A minibinder against a mycobacterial hemophore-related protein

The surface that the binder covers on this hemophore-related protein from Mycobacteriaceae is largely helical, with aromatic and aliphatic side chains lying among acidic and polar ones. The starting design, a 92-residue minibinder, meets it mainly through its first helix. Every structure and outcome here is computed rather than measured, with binding judged from predicted interfaces.

Target sequence: MPIQSLTKSAVGACGMALASTAGAGIASADRDLSPFVNTTCNYGQVISALQAADPEAAAQFNSSPESVSFLRQFLASPPSQRQQMAEMLASQPGADEQFGLVQRVFGTCNNY

Starting binder sequence: GEEEEIVRYLIFILFLPIFILRRIIRRRARRGGKRAERIAPIAEEALNEMEKEIRELRRHRKESPRRRLRRLARLFRRNYLLMYSILEALDD

The predicted pose of the binder on its target:
Amino acid sequence: MPIQSLTKSAVGACGMALASTAGAGIASADRDLSPFVNTTCNYGQVISALQAADPEAAAQFNSSPESVSFLRQFLASPPSQRQQMAEMLASQPGADEQFGLVQRVFGTCNNY
Amino acid sequence: GEEEEIVRYLIFILFLPIFILRRIIRRRARRGGKRAERIAPIAEEALNEMEKEIRELRRHRKESPRRRLRRLARLFRRNYLLMYSILEALDD
């Protein structure tokens, strides 16, 4: 990694990912994470809703064992832990563009 | 187990933005974004290389948690620099 001008950003991004539960509430205030955190959907319902909302995203998700494992762990976690995981997800580069899909999936998964 | 769970979460955190950026690149290229169309092959290859490195790190389960955390820190630094560079290149 020879790009020295971005070294500060990489350290900050790592720190943001670890500290996002403590100080990054402003970005979270504009987003409703409640359907995501409080979902009663099981894994199959979430995947069915994802497939219905965006088949290409579902294919990409299912090809990623890491993503599959994370979702299973997320759904097995209590709401307080889900809140922390959701805030970390929301802090990632490009997460803003995915929020609409996430809201649609968790807003409709009970129908499946 | 708590140290292993922390390492697993950190590994996922490295994979998540790769997943997100791949979607962004493909969607913008599909929607006619000229910059996205031009950089997509190079950007996707860089993302693929990042994925390979993270998967290789995961295979070193025999290492102590401290060594794995040091490897993770180096990967976070490098991969986030590359990811932000890709996002910047997508800006018009």

At the outset, the first helix lies across target F61, F70, M88 and L89, the third helix reaches target Q92 and P93, and binder arginines pair with target D54, E56, E66 and E97. Each step alters the working design, the best found so far, and is compared with it. Replacement positions always refer to the binder.

Step 1. The replacements are F to K at position 19, R to M at 55 and R to F at 78. F19 lies against target Q60 and F61, R55 forms a salt bridge with target E66, and R78 has no stable contact. The set is predicted to weaken binding and is dropped. No reliable pose emerges, so the lost ring and the lost charge pair are both possible causes.

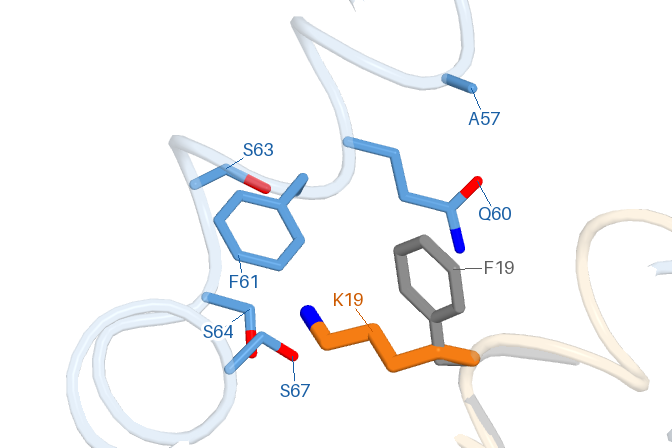
F to K at position 19, with the variant overlaid on the earlier pose near target Q60 and F61; old side chains are gray, new ones orange and target residues blue. Here and below, any dashes link polar atoms that lie close in one sampled model; only those that persist from model to model count as bonds in the text.

Step 2. F to S at position 19 comes with F to I at 76 and Y to R at 84. F19 covers target Q60 and F61, Y84 rests on target P93, and F76 makes no lasting contact. Predicted affinity is lower, and the working design stands. The variant cannot be placed with confidence. Serine is probably too small to replace the ring, though the other replacements may contribute.

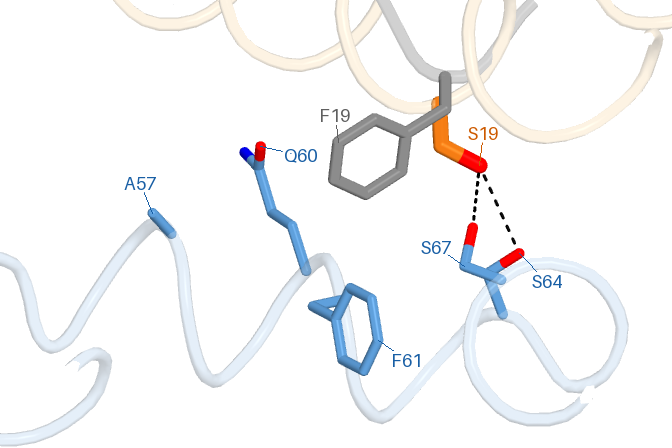
F to S at position 19, near target Q60, F61 and S64.

Step 3. The only replacement is F to L at position 12, where the ring touches target E66, S67, F70 and L89. Predicted binding is essentially unchanged, and the variant is not adopted. In a shifted pose, L12 meets target E66, S69 and F70, binder I13 and L16 also reach target F70, and binder Y80 loses its hydrogen bond to target Q92. Gains and losses appear to balance, suggesting that this position does not require a ring.

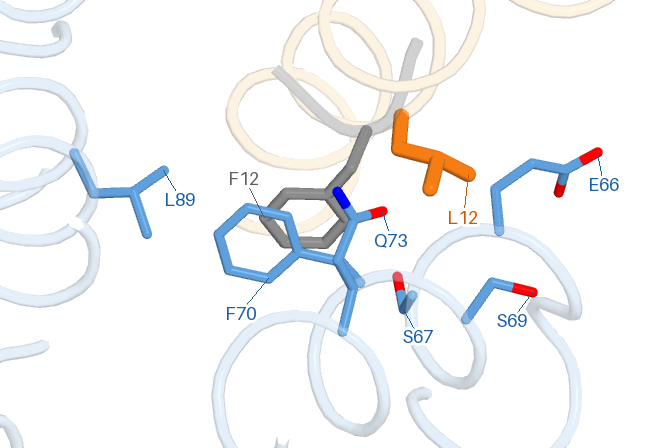
F to L at position 12, among target E66, S69, F70 and L89.

Step 4. This step combines F to I at position 19, R to Y at 28 and R to Y at 58. Besides F19's packing on target Q60 and F61, it concerns the salt bridges from R28 to target E97 and from R58 to target E66. The variant is a poorer predicted binder and is set aside. No dependable pose is found. Isoleucine may fit less well than a flat ring, but neutralizing the arginines could equally explain the result.

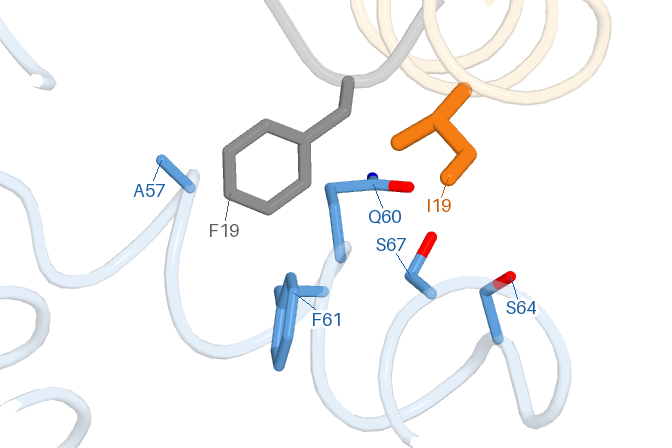
F to I at position 19, beside target Q60 and F61.

Step 5. F to L at position 12 returns, now with L to T at 16. F12 contacts target E66, S67, F70 and L89, while L16 contacts target L89 and Q92. The predicted effect is positive, and both replacements enter the working design. L12 keeps target F70 and T16 keeps target L89. As the pose shifts, binder P17 reaches target Q92, binder M83 reaches target P93, and binder R27 pairs with target D54. Since L12 alone is neutral, the gain probably comes from T16 or the combination, perhaps by letting the helix settle differently.

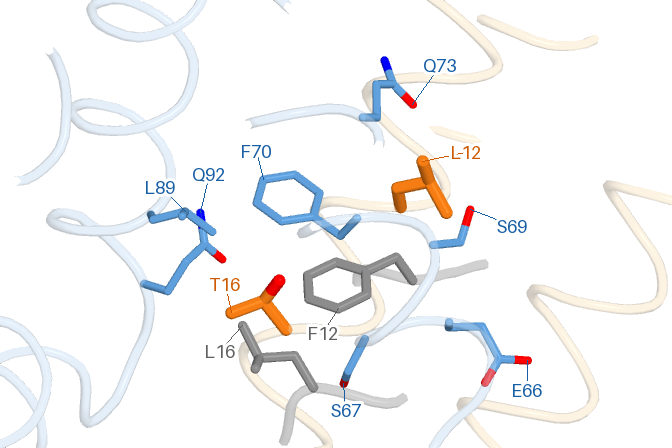
F to L at position 12 and L to T at 16, near target F70, L89 and Q92.

Step 6. Next come F to N at position 15, I to Y at 24 and A to L at 46. F15 leans on target E66, I24 sits against target G94 and E97, and A46 has no regular partner. Predicted affinity is much lower, so none is kept. The model offers no trustworthy pose. Tyrosine might crowd the target loop at G94, but the three effects cannot be separated.

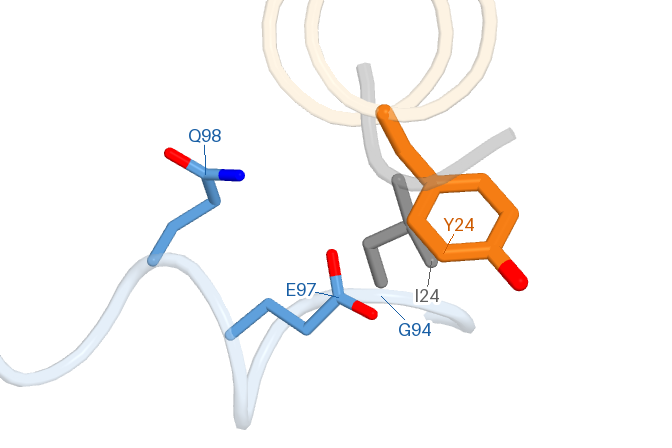
I to Y at position 24, near target G94, E97 and Q98.

Step 7. The replacements are I to V at position 13, T to M at 16 and F to Y at 76. I13 touches target F70 and M88, T16 touches target L89, and F76 has no consistent contact. Together they are predicted to strengthen binding, and all are carried forward. The pose moves again: V13 adds target M85, M16 spans target S67, F70 and L89, and Y76 packs against target L18 and M88 while hydrogen bonding to target Q92. Flexible methionine plausibly suits this uneven nonpolar patch, and tyrosine offers both a ring and a hydroxyl, though no single replacement can be credited.

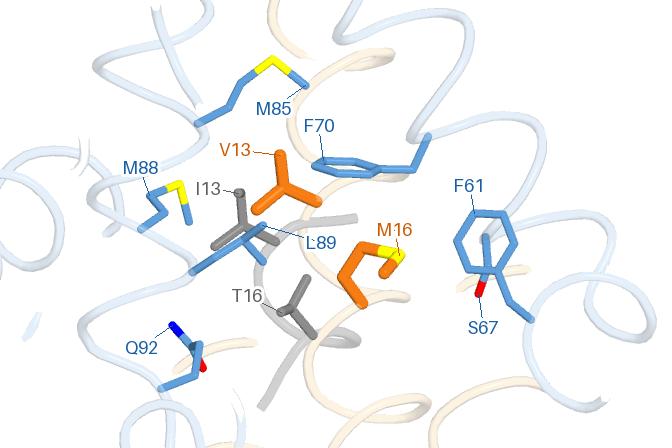
I to V at position 13 and T to M at 16, among target F70, M85, M88 and L89.

Step 8. L to A at position 81 is paired with S to R at 85, and neither original residue contacts the target steadily. Predicted affinity stays about level, leaving the working design as it is. A81 only grazes target T21 and R85 finds no partner. Both positions seem peripheral to the interface.

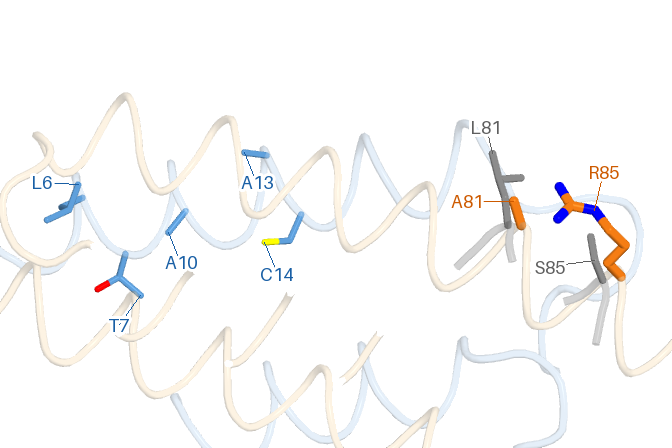
L to A at position 81 and S to R at 85, shown with target T7, A10 and C14.

Step 9. R to Y at position 23 is made alone. The arginine forms a salt bridge with target D54, hydrogen bonds to target Q98, and lies along target A57 and Q60. This replacement is computed to be favorable and is retained. Y23 hydrogen bonds to target D54 and packs against target A57, Q60 and Q98, while binder R27 switches its salt bridge from target D54 to E97. The site apparently does not need a positive charge here: a rigid ring can cover the surface while its hydroxyl satisfies the aspartate.

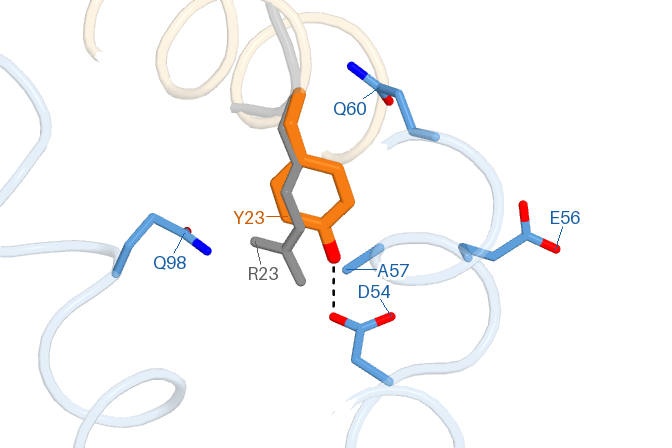
R to Y at position 23, with the old binder overlaid on the new pose near target D54, A57, Q60 and Q98.

Step 10. F to H at position 15, P to T at 17 and Y to E at 84 are introduced together. F15 contacts target E66, P17 target L89 and Q92, and Y84 target P93. The result is a better predicted binder and becomes the working design. H15 stays on target E66, T17 on target Q92 and E84 on target P93, while binder R58 loses its salt bridge to target E66. These contacts do not readily explain the gain. Removing a proline may regularize the first helix, and histidine may suit an acidic neighbor better than phenylalanine does.

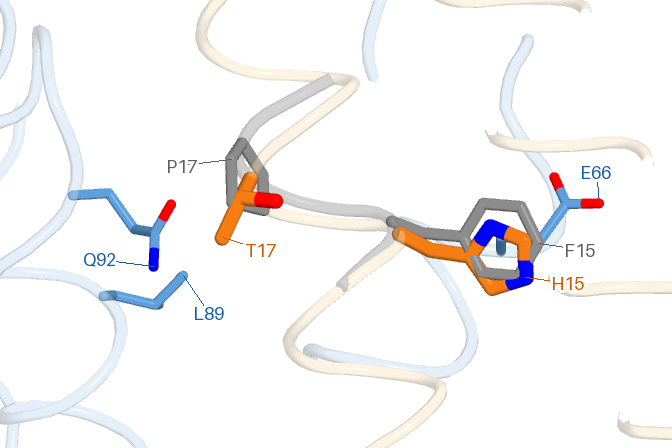
P to T at position 17 and F to H at 15, near target E66, L89 and Q92.

Step 11. This variant carries L to I at position 12, I to V at 20 and R to Q at 26. L12 fits against target S69, F70 and Q73, whereas I20 just brushes target L89 and Q98, and R26 target Q60. The predicted effect is negative, and the set is discarded. I12 retains only target F70, V20 remains marginal, and Q26 gains a hydrogen bond to target Q60. Isoleucine branches closer to the backbone than leucine, and its narrower coverage may account for part of the loss.

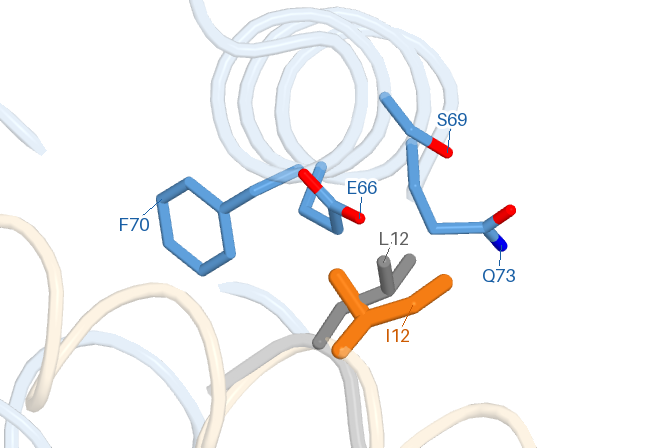
L to I at position 12, beside target S69, F70 and Q73.

Step 12. The replacements are F to M at position 19, Y to L at 23 and L to K at 87. F19 now covers target Q60, F61, S64 and S67, Y23 hydrogen bonds to target D54, and L87 rests on target P93 and G94. The combination is computed to be unfavorable and is not kept. In a shifted pose, M19 gives up target S67, L23 loses target D54 and Q98, and K87 leaves the loop. Each loss could matter, and leucine has no hydroxyl to offer the aspartate.

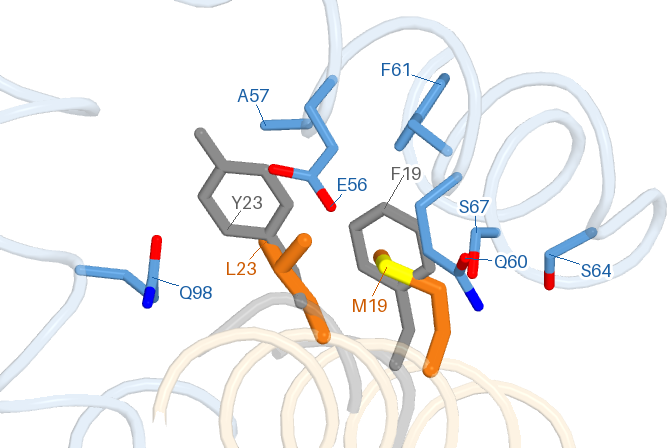
F to M at position 19 and Y to L at 23, near target A57, Q60, F61 and Q98.

Step 13. I to Q at position 24 accompanies Y to S at 80. I24 lies against target G94, E97 and Q98, and Y80 spans target L18, T21, A22 and P93. The pair is predicted to weaken binding, so the working design persists. Q24 hydrogen bonds to the backbone of target G94 and S80 to target Q92, but the tyrosine's broad packing disappears. The new polar contacts probably fail to repay the lost nonpolar coverage.

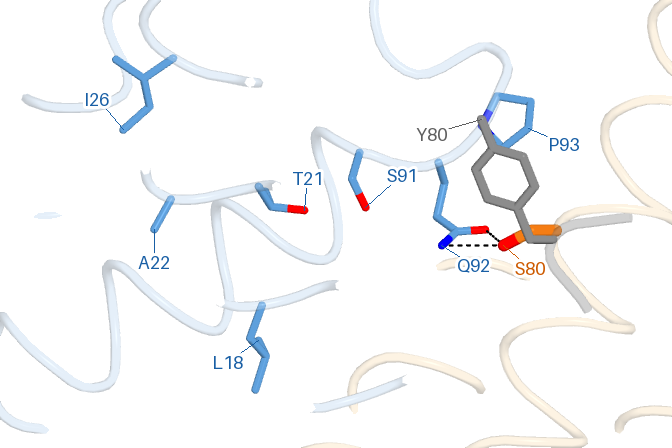
Y to S at position 80, among target L18, T21, Q92 and P93.

Step 14. E to L at position 2 alters a residue that touches target I3. The predicted effect is neutral, and the glutamate stays. L2 meets the same partner, suggesting that added hydrophobicity offers little at this end of the helix.

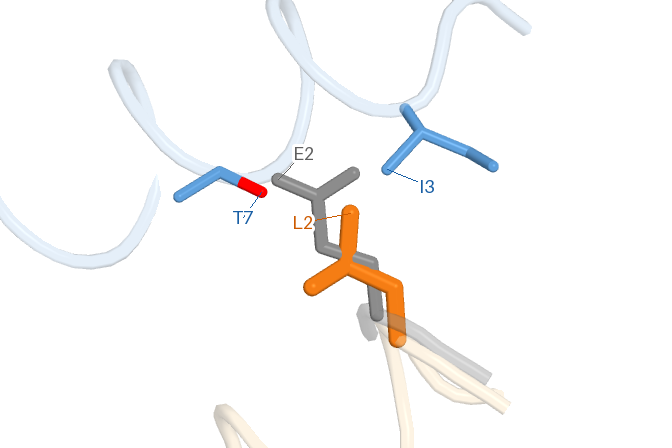
E to L at position 2, near target I3 and T7.

Step 15. Y to I at position 9 is combined with R to K at 27 and D to Q at 92. Y9 packs against target Q81 and M85 and hydrogen bonds to target Q84, R27 pairs with target E97, and D92 has no stable contact. Predicted affinity is higher, and all three are adopted. I9 fits against target Q73, Q81 and M85, K27 only skims target E97 and Q98, and binder Q92 remains unengaged. A compact side chain may sit better at position 9, but with a hydrogen bond and a salt bridge gone, the contacts leave the gain largely unexplained.

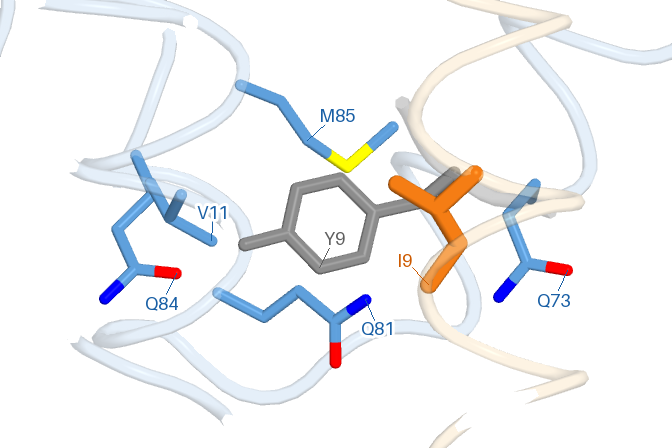
Y to I at position 9, near target Q73, Q81, Q84 and M85.

Step 16. F to K at position 19, I to H at 20 and Y to L at 23 alter one stretch of helix. F19 covers target Q60, F61, S64 and S67, I20 lightly touches target L89 and Q98, and Y23 engages target D54, A57, Q60 and Q98. The variant is a far poorer predicted binder and is rejected. K19 keeps target S64 and makes a backbone hydrogen bond with target Q60, H20 meets target Q98, and L23 touches only target E56 and A57. Both K19 and binder M16 lose target F61. Removing the neighboring rings likely undermines this end of the interface, although H20 may share the blame.

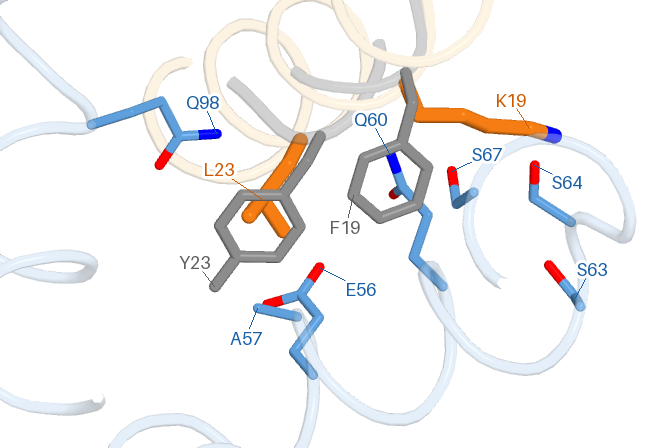
Y to L at position 23 and F to K at 19, near target E56, A57, Q60 and S64.

The best design overall comes from step 15 and accumulates the replacements of steps 5, 7, 9, 10 and 15. It is a far better predicted binder than the start, and its interface is modelled with confidence.

Final binder sequence: GEEEEIVRILILVLHMTIFILRYIIRKRARRGGKRAERIAPIAEEALNEMEKEIRELRRHRKESPRRRLRRLARLYRRNYLLMESILEALDQ

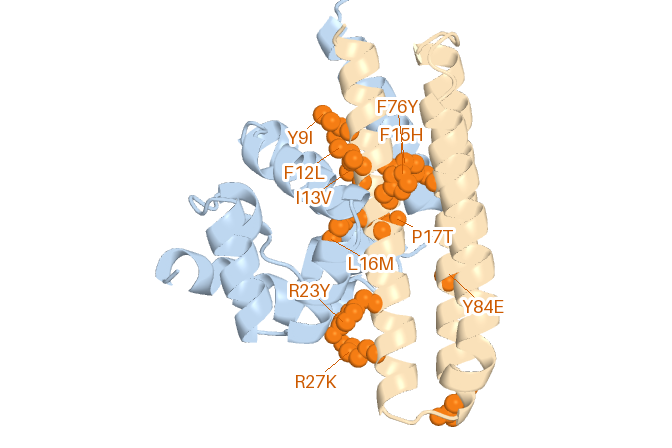
The final complex, with the target in pale blue, the binder in pale orange and side chains that differ from the start as orange spheres.

For this target, the predictions favor a continuous nonpolar stripe along the binder's first helix, with I9, L12, V13 and M16 covering the region around target F70, M85 and L89. They favor aromatic rings further along: F19 against target Q60 and F61, and Y23 reaching target D54 with its hydroxyl. Y23 is the only gain isolated to a single replacement. Every variant lacking F19 is a poorer predicted binder, though each also carries other changes. On the third helix, the favored design sets Y76 and Y80 against target L18, while Y80, M83 and L87 gather around target P93. At the edges it keeps H15 by target E66, I24 by target G94, and arginines 28 and 30 paired with target E97 and E56.

The predictions argue against removing the rings at positions 19 and 23 and, more tentatively, against trading the packing at positions 24, 80 and 87 for polar side chains or placing isoleucine at 12. Little is expected from changes at positions 2, 81 and 85. Across these steps, close packing appears a better guide to predicted affinity than the addition of hydrogen bonds or the preservation of every salt bridge.